Designing a Minibinder for a Charged Helical Surface of PatD

How does a small protein settle against a surface where charged and oily side chains lie side by side? The site considered here, on the bacterial heterocyst frequency control protein PatD, is mostly helical and mixes several arginines and an aspartate with leucines and a phenylalanine. Covering nonpolar groups is generally favorable, but taking water away from a charge is costly unless a suitable partner replaces it.

The target sequence is: MLPTLHQNAYQKLLTLLRGLREQLDSPNSRVTVIQEKFQQIQQVFQEEVMLLESDELEGTFASHFQSMQTEMHRALRLLGTDILFLRSSKQAATSEQRLAAIRDRVDNSIGFCQAILTFESE

The starting design, a helical minibinder of 68 residues, is: MSTLEEFRRRLERLRERAGEMSIEEVLDEMSQIAVEIVESDDDLSDDDLDELRRAVEELDDDFFRRYV

Predicted starting complex, target first:
């Protein structure tokens, strides 16, 4: 059901999000590495995911796809903001709290990718 | 006016104007405000930054819910 172009784009995004998620669990994770991995995610989203059209999809699935893509766009905006504020953390406790929030938001983003890919999986 | 109060007012003005703006205009302005907050971090405590981060997130949430 989900076209190959759509599947490839969301699978690539999912792979990058999982890579970021693993980086966030790494001891002594550096903010610059987190930022670099997020930049790769932003690039794929902007160049491949945002270009995907829903009008070539089946009716009810097209509606679900549009909704999930909108949620994904919002999740990535907020993730970018969270990573930006992580850079400005002045205390270790603040850094840990912001990292936890970032992990939660990355998990949420992975969930949106999985929902799109699973809905199409036969 | 303190730096924190200045950003509070910018976010409030954006909230008041958002209904008259395109989606792209609102998102661009929210992004610009977030960058400027971080660039002003010398004048903001960690608690101030947490307040402003939550305010940005809440504005995005409120805006998104109106257009879903």
């Amino acid at each position: 059901m989900l076209p190959t172009l759509h599947q490839n784009a969301y699978q690539k995004l999912l792979t990058l999000l999982r890579g970021l998620r693993e980086q966030l669990d790494s001891p002594n994770s550096r903010v610059t590495v987190i930022q670099e991995k997020f930049q790769q995610i932003q690039q794929v989203f902007q160049e491949e995911v945002m270009l995907l059209e829903s009008d070539e999809l089946e009716g009810t699935f097209a509606s679900h796809f549009q909704s999930m893509q909108t949620e994904m766009h919002r999740a990535l905006r907020l993730l970018g903001t969270d990573i930006l504020f992580l850079r400005s953390s002045k205390q270790a406790a603040t850094s840990e709290q912001r990292l936890a929030a970032i992990r939660d938001r990355v998990d949420n983003s992975i969930g949106f990718c999985q929902a799109i890919l699973t809905f199409e999986s036969e | 006016m303190s730096t924190l109060e200045e950003f509070r007012r910018r976010l409030e003005r954006l909230r008041e104007r958002a209904g008259e703006m395109s989606i792209e205009e609102v998102l661009d302005e929210m992004s610009q405000i977030a960058v400027e907050i971080v660039e002003s971090d010398d004048d903001l405590s960690d608690d101030d930054l947490d307040e402003l981060r939550r305010a940005v997130e809440e504005l995005d949430d409120d805006f998104f819910r109106r257009y879903v």

All structures and outcomes here come from computed predictions of the interface, not from measured affinities. Each variant is made from the best design so far and compared with it.

We begin by changing binder Arg65 to Glu, at a helix 3 position with no steady target contact. The variant scores about level with the starting design. The glutamate finds no partner either, which probably explains why reversing the charge matters so little.

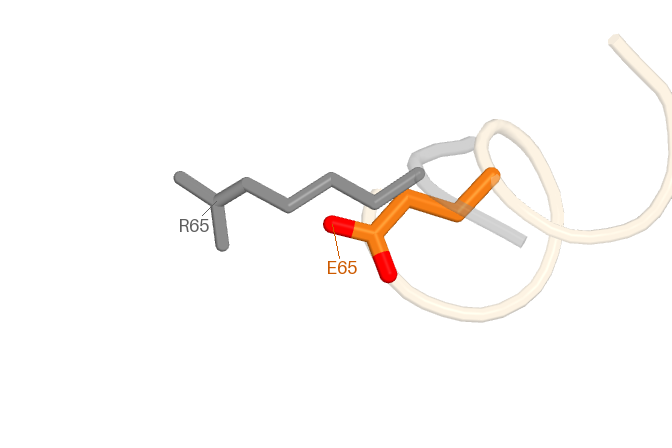
Binder Arg65 to Glu, with the old side chain gray and the new one orange; target residues, blue in close-ups, are too distant to appear here. In every panel, a dashed line is a polar contact in that particular model; the text goes by what most predictions agree on, which may be fewer bonds.

Binder Arg53, in helix 3, forms a salt bridge with target Asp82, rests against Phe85 and lies near the like charge of Arg98. The edit Arg53 to Tyr is predicted to be neutral and is not kept. Tyrosine hydrogen bonds to Asp82 and still meets Phe85, so losing the salt bridge may be offset by relief from repulsion.

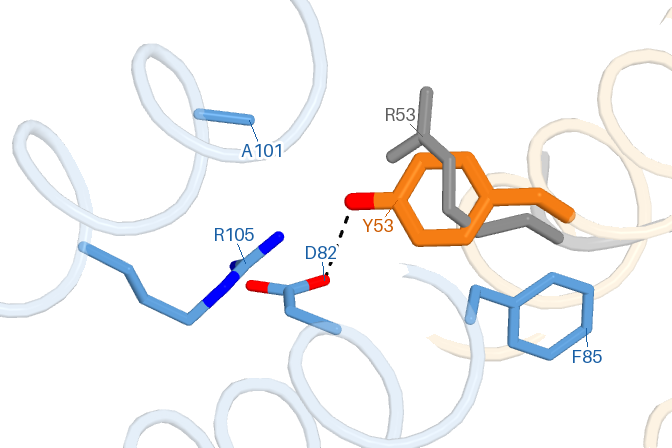
Binder Arg53 to Tyr, with target Asp82, Phe85, Ala101 and Arg105.

The next variant combines Asp46 to Glu with Leu49 to Ala in helix 3. Binder Asp46 hydrogen bonds to the target backbone at Lys90 and Gln91, and to Thr94 and Arg98, while Leu49 lies against target Phe85 and Ser88. The pair scores below the starting design. Glu46 keeps the bonds to Lys90 and Gln91, but Ala49 only grazes Phe85, and binder Asp41 and Leu44 lose contacts with target Ser88 and Lys90. Shrinking the leucine may loosen this region, though this variant alone cannot separate the edits.

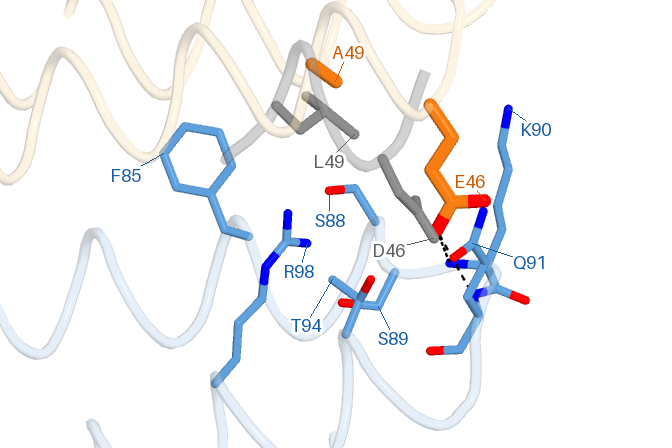
Binder Asp46 to Glu and Leu49 to Ala, with target Phe85, Ser88, Lys90, Gln91 and Thr94.

Leu44 to Val alters a binder loop residue that makes a backbone hydrogen bond to target Lys90. The edit is predicted to be deleterious. That bond survives, but binder Asp41 loses its contacts with target Ser88 and Lys90. Valine branches close to the backbone and may favor a different loop shape.

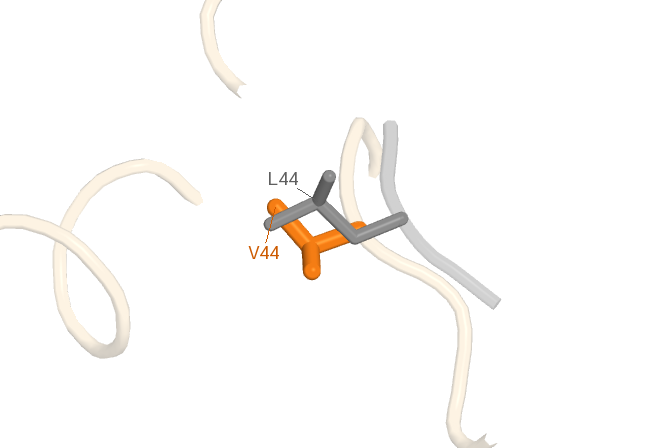
Binder Leu44 to Val, with no target residue near enough to draw.

In helix 3, binder Glu57 touches target Leu78 and forms a salt bridge with Arg105, close to the negative Asp82. Changing Glu57 to Ile gives a variant that scores far above the starting design and becomes the best design so far. Isoleucine makes only light contact with target Thr81, Asp82 and Arg105. The gain therefore seems to come less from new packing than from removing a carboxylate held beside a leucine and another acid, even at the price of a salt bridge.

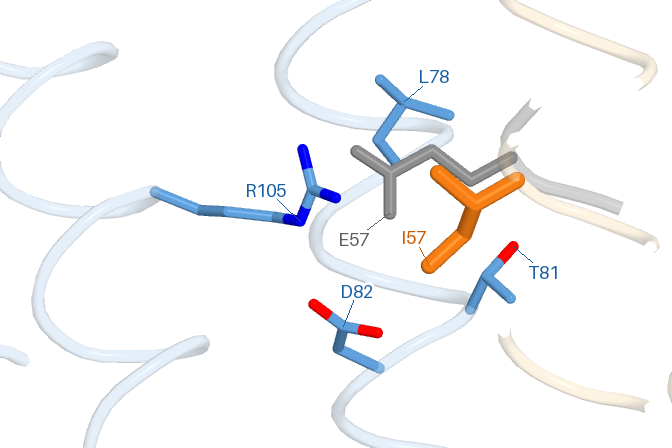
Binder Glu57 to Ile, with target Leu78, Thr81, Asp82 and Arg105.

With Ile57 carried forward, the next edit is Asp41 to Pro in binder helix 2. The aspartate touches and hydrogen bonds to target Ser88 and has a backbone bond to Lys90. The prediction is neutral, and Asp41 stays. Proline keeps the backbone bond while binder Val38 now touches Ser88, suggesting that the hydrogen bond to the serine is dispensable.

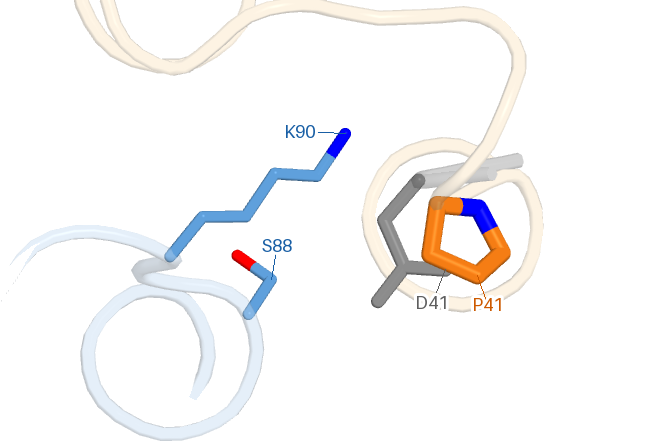
Binder Asp41 to Pro, with target Ser88 and Lys90.

Binder Val38, also in helix 2, nestles against target Leu84 and Phe85. With Val38 to Trp, the variant scores far below the best design so far. Tryptophan leaves both partners and lies against target Arg87 instead. Its large ring probably cannot fit where valine covers the nonpolar patch.

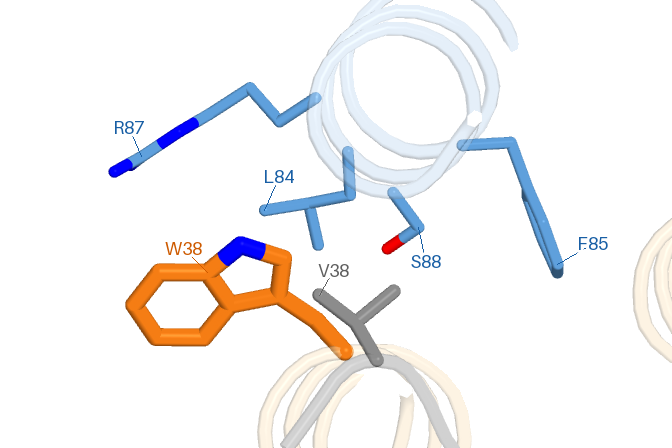
Binder Val38 to Trp, with target Leu84, Phe85, Arg87 and Ser88.

Ser45 to Arg changes a binder loop residue that just brushes target Lys90. The variant scores about the same and is set aside. Arginine makes no lasting contact and presumably faces solvent.

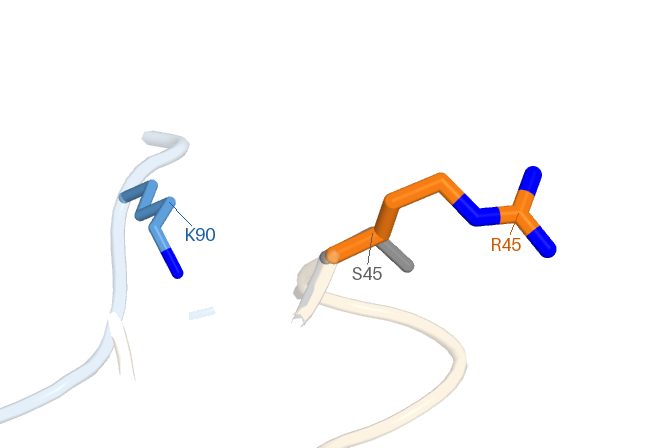
Binder Ser45 to Arg, with target Lys90.

Leu27 to Glu and Asp41 to Gln come together in helix 2. Binder Leu27 leans on target Arg77, while Asp41 engages Ser88 and Lys90. The combination is predicted to be deleterious. Glu27 gains a salt bridge with Arg77, Gln41 loses the hydrogen bond to Ser88, and binder Phe64 trades its contacts with target Thr70 and Arg74 for Arg77. Since proline gives up the same hydrogen bond harmlessly, suspicion falls on Glu27, although neither edit is tested alone.

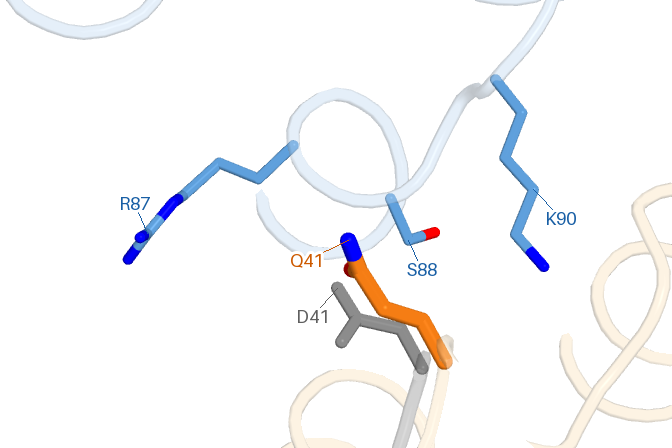
Binder Asp41 to Gln, with target Arg87, Ser88 and Lys90.

Another pairing is Leu27 to Arg with Phe64 to Val. The leucine touches target Arg77, and the phenylalanine, in binder helix 3, spans target Thr70, Glu71 and Arg74. This variant scores below the best design so far. Arg27 puts a positive charge beside Arg77, and Val64 reaches only Arg74. Repulsion, reduced coverage or both could be responsible.

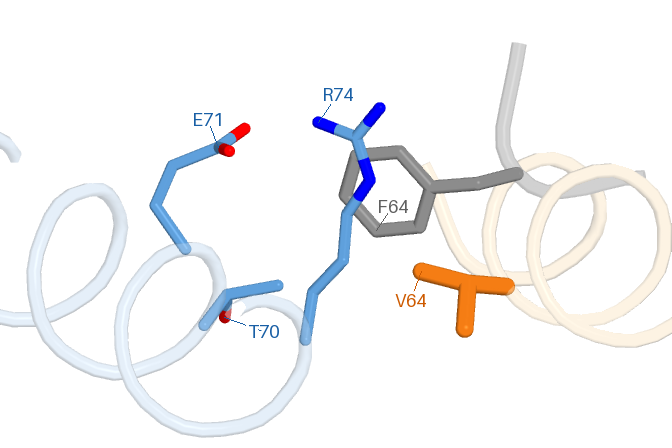
Binder Phe64 to Val, with target Thr70, Glu71 and Arg74.

In the best design so far, binder Asp50 in helix 3 has only glancing contact with target Arg98. Asp50 to Tyr is predicted to be deleterious. Tyrosine touches Arg98 just as lightly, so the contacts do not explain the result, though a longer-range attraction between acid and arginine may be lost.

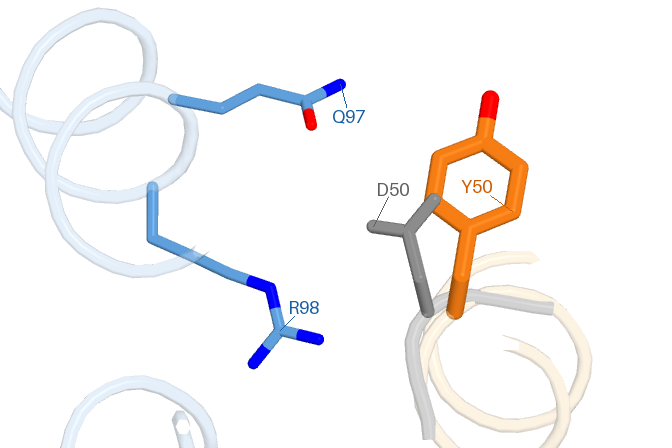
Binder Asp50 to Tyr, with target Gln97 and Arg98.

Tyr67 to His, near the end of binder helix 3, replaces a residue with no stable target partner. It is predicted to be neutral and is not retained. Histidine likewise makes no steady contact, consistent with a position outside the interface.

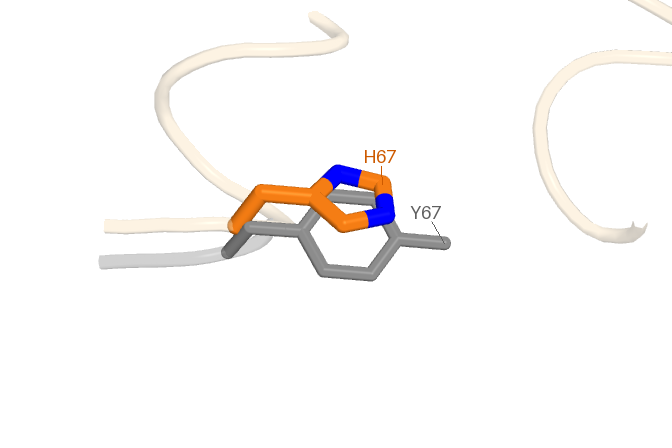
Binder Tyr67 to His, with the old binder laid onto the new pose and no target residue close enough to draw.

Now Asp46 to Glu appears alone, at the binder position that hydrogen bonds to target Thr94 and the backbone of Lys90 and Gln91. The variant scores level with the best design so far, and Asp46 stays. Glutamate keeps the backbone bonds, which may be what matters, while the bond to Thr94 and the contact of binder Leu49 with target Phe85 disappear. This points to Leu49 to Ala as the likely cause of the earlier paired loss, although that variant lacks Ile57.

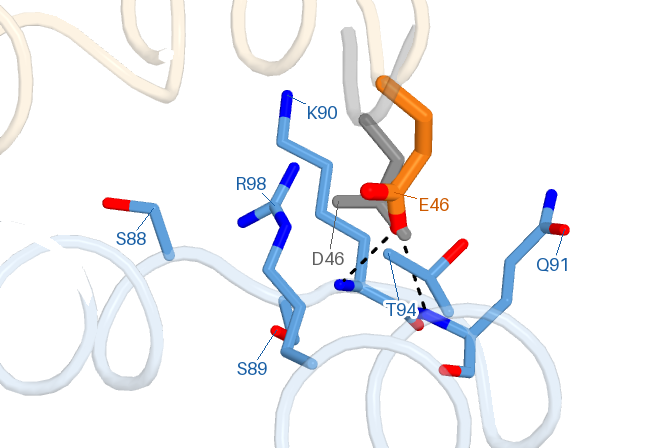
Binder Asp46 to Glu, with target Ser89, Lys90, Gln91, Thr94 and Arg98.

Binder Ile37, in helix 2, sits against target Phe85. The Ile37 to Leu variant scores far below the best design so far. Leucine still touches Phe85, and although binder Leu49 loses that ring, it does so harmlessly in the preceding variant. The contacts thus leave the large drop unexplained; the exact shape of isoleucine may matter.

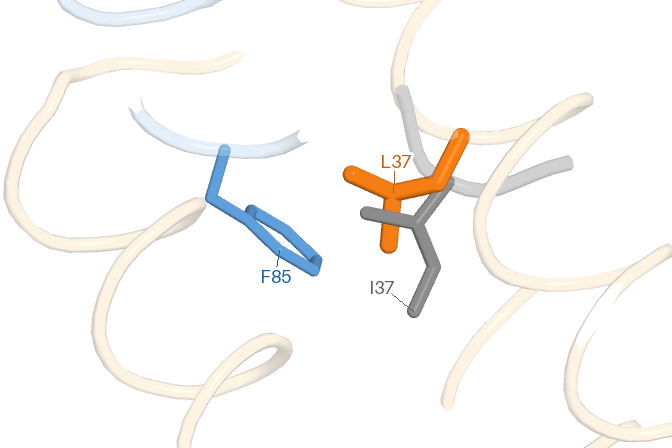
Binder Ile37 to Leu, with target Phe85.

Glu39 to Asn in helix 2 and Asp48 to Glu in helix 3 both change binder residues without steady target contacts. Together they are predicted to be beneficial, and both enter the best design so far. Asn39 hydrogen bonds to target Arg87, as an amide oxygen readily can, while Glu48 has no target partner. The new bond is a plausible cause, but the edits are not separated.

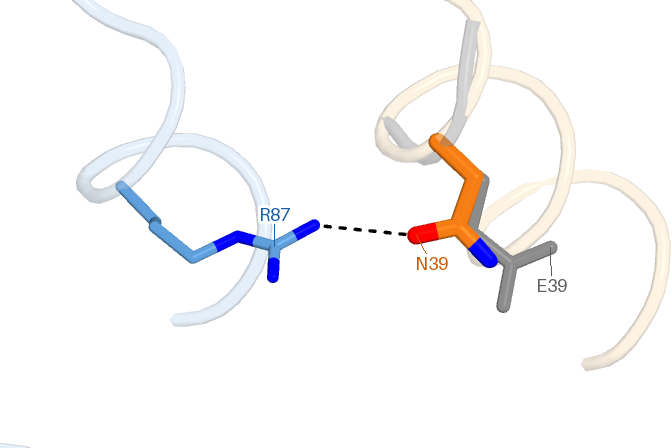
Binder Glu39 to Asn, with target Arg87.

In this design, binder Asn39 bonds to target Arg87, and binder Ile57 rests on target Leu78. Asn39 to Glu with Ile57 to Glu restores the starting residues at both positions, and the variant scores far below the best design so far. The bond to Arg87 vanishes, and Glu57 again sits near Asp82. Its renewed salt bridge with Arg105, and another between binder Asp60 and target Arg74, evidently do not compensate. This agrees with the single edit at position 57, though the share due to position 39 is unknown.

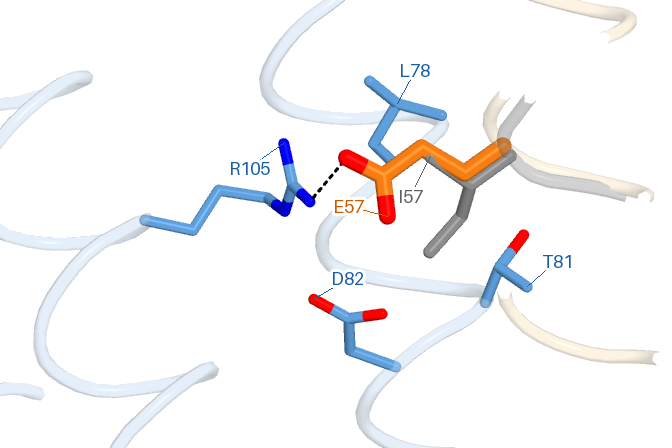
Binder Ile57 to Glu, with target Leu78, Thr81, Asp82 and Arg105.

The best design overall carries Glu39 to Asn, Asp48 to Glu and Glu57 to Ile. It scores far above the starting design, and its interface is predicted with confidence.

Its sequence is: MSTLEEFRRRLERLRERAGEMSIEEVLDEMSQIAVEIVNSDDDLSDDELDELRRAVIELDDDFFRRYV

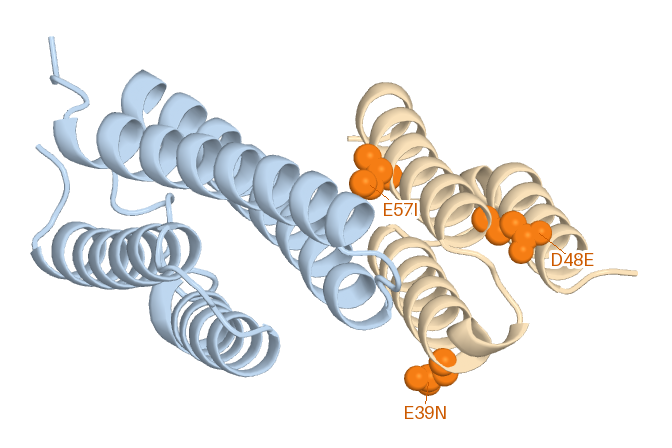
The whole final complex, with the target pale blue, the binder pale orange and the side chains that differ from the start as orange spheres.

For this target, the predictions favor closely fitted nonpolar side chains at the center of the interface: binder Ile37 and Val38 on the patch formed by target Leu84 and Phe85, and Ile57 by target Leu78. Paired edits suggest, less firmly, keeping binder Leu27, Leu49 and Phe64.

Around that center, the favored design offers polar partners. Either acid at binder position 46 engages the target loop at Lys90 and Gln91, supported by backbone bonds from binder positions 41 and 44, and Asn39 reaches target Arg87. Position 53 meets target Asp82 with arginine or tyrosine, and position 50 does better with aspartate than tyrosine. Binder Asp60 and Asp61 pair with target Arg77 and Arg74, though no edit tests them.

The predictions disfavor a bulky ring at binder position 38, leucine at 37, valine at 44, possibly either charge at 27, and glutamate at 57, where a salt bridge appears not to repay the cost of placing an acid beside target Leu78 and Asp82.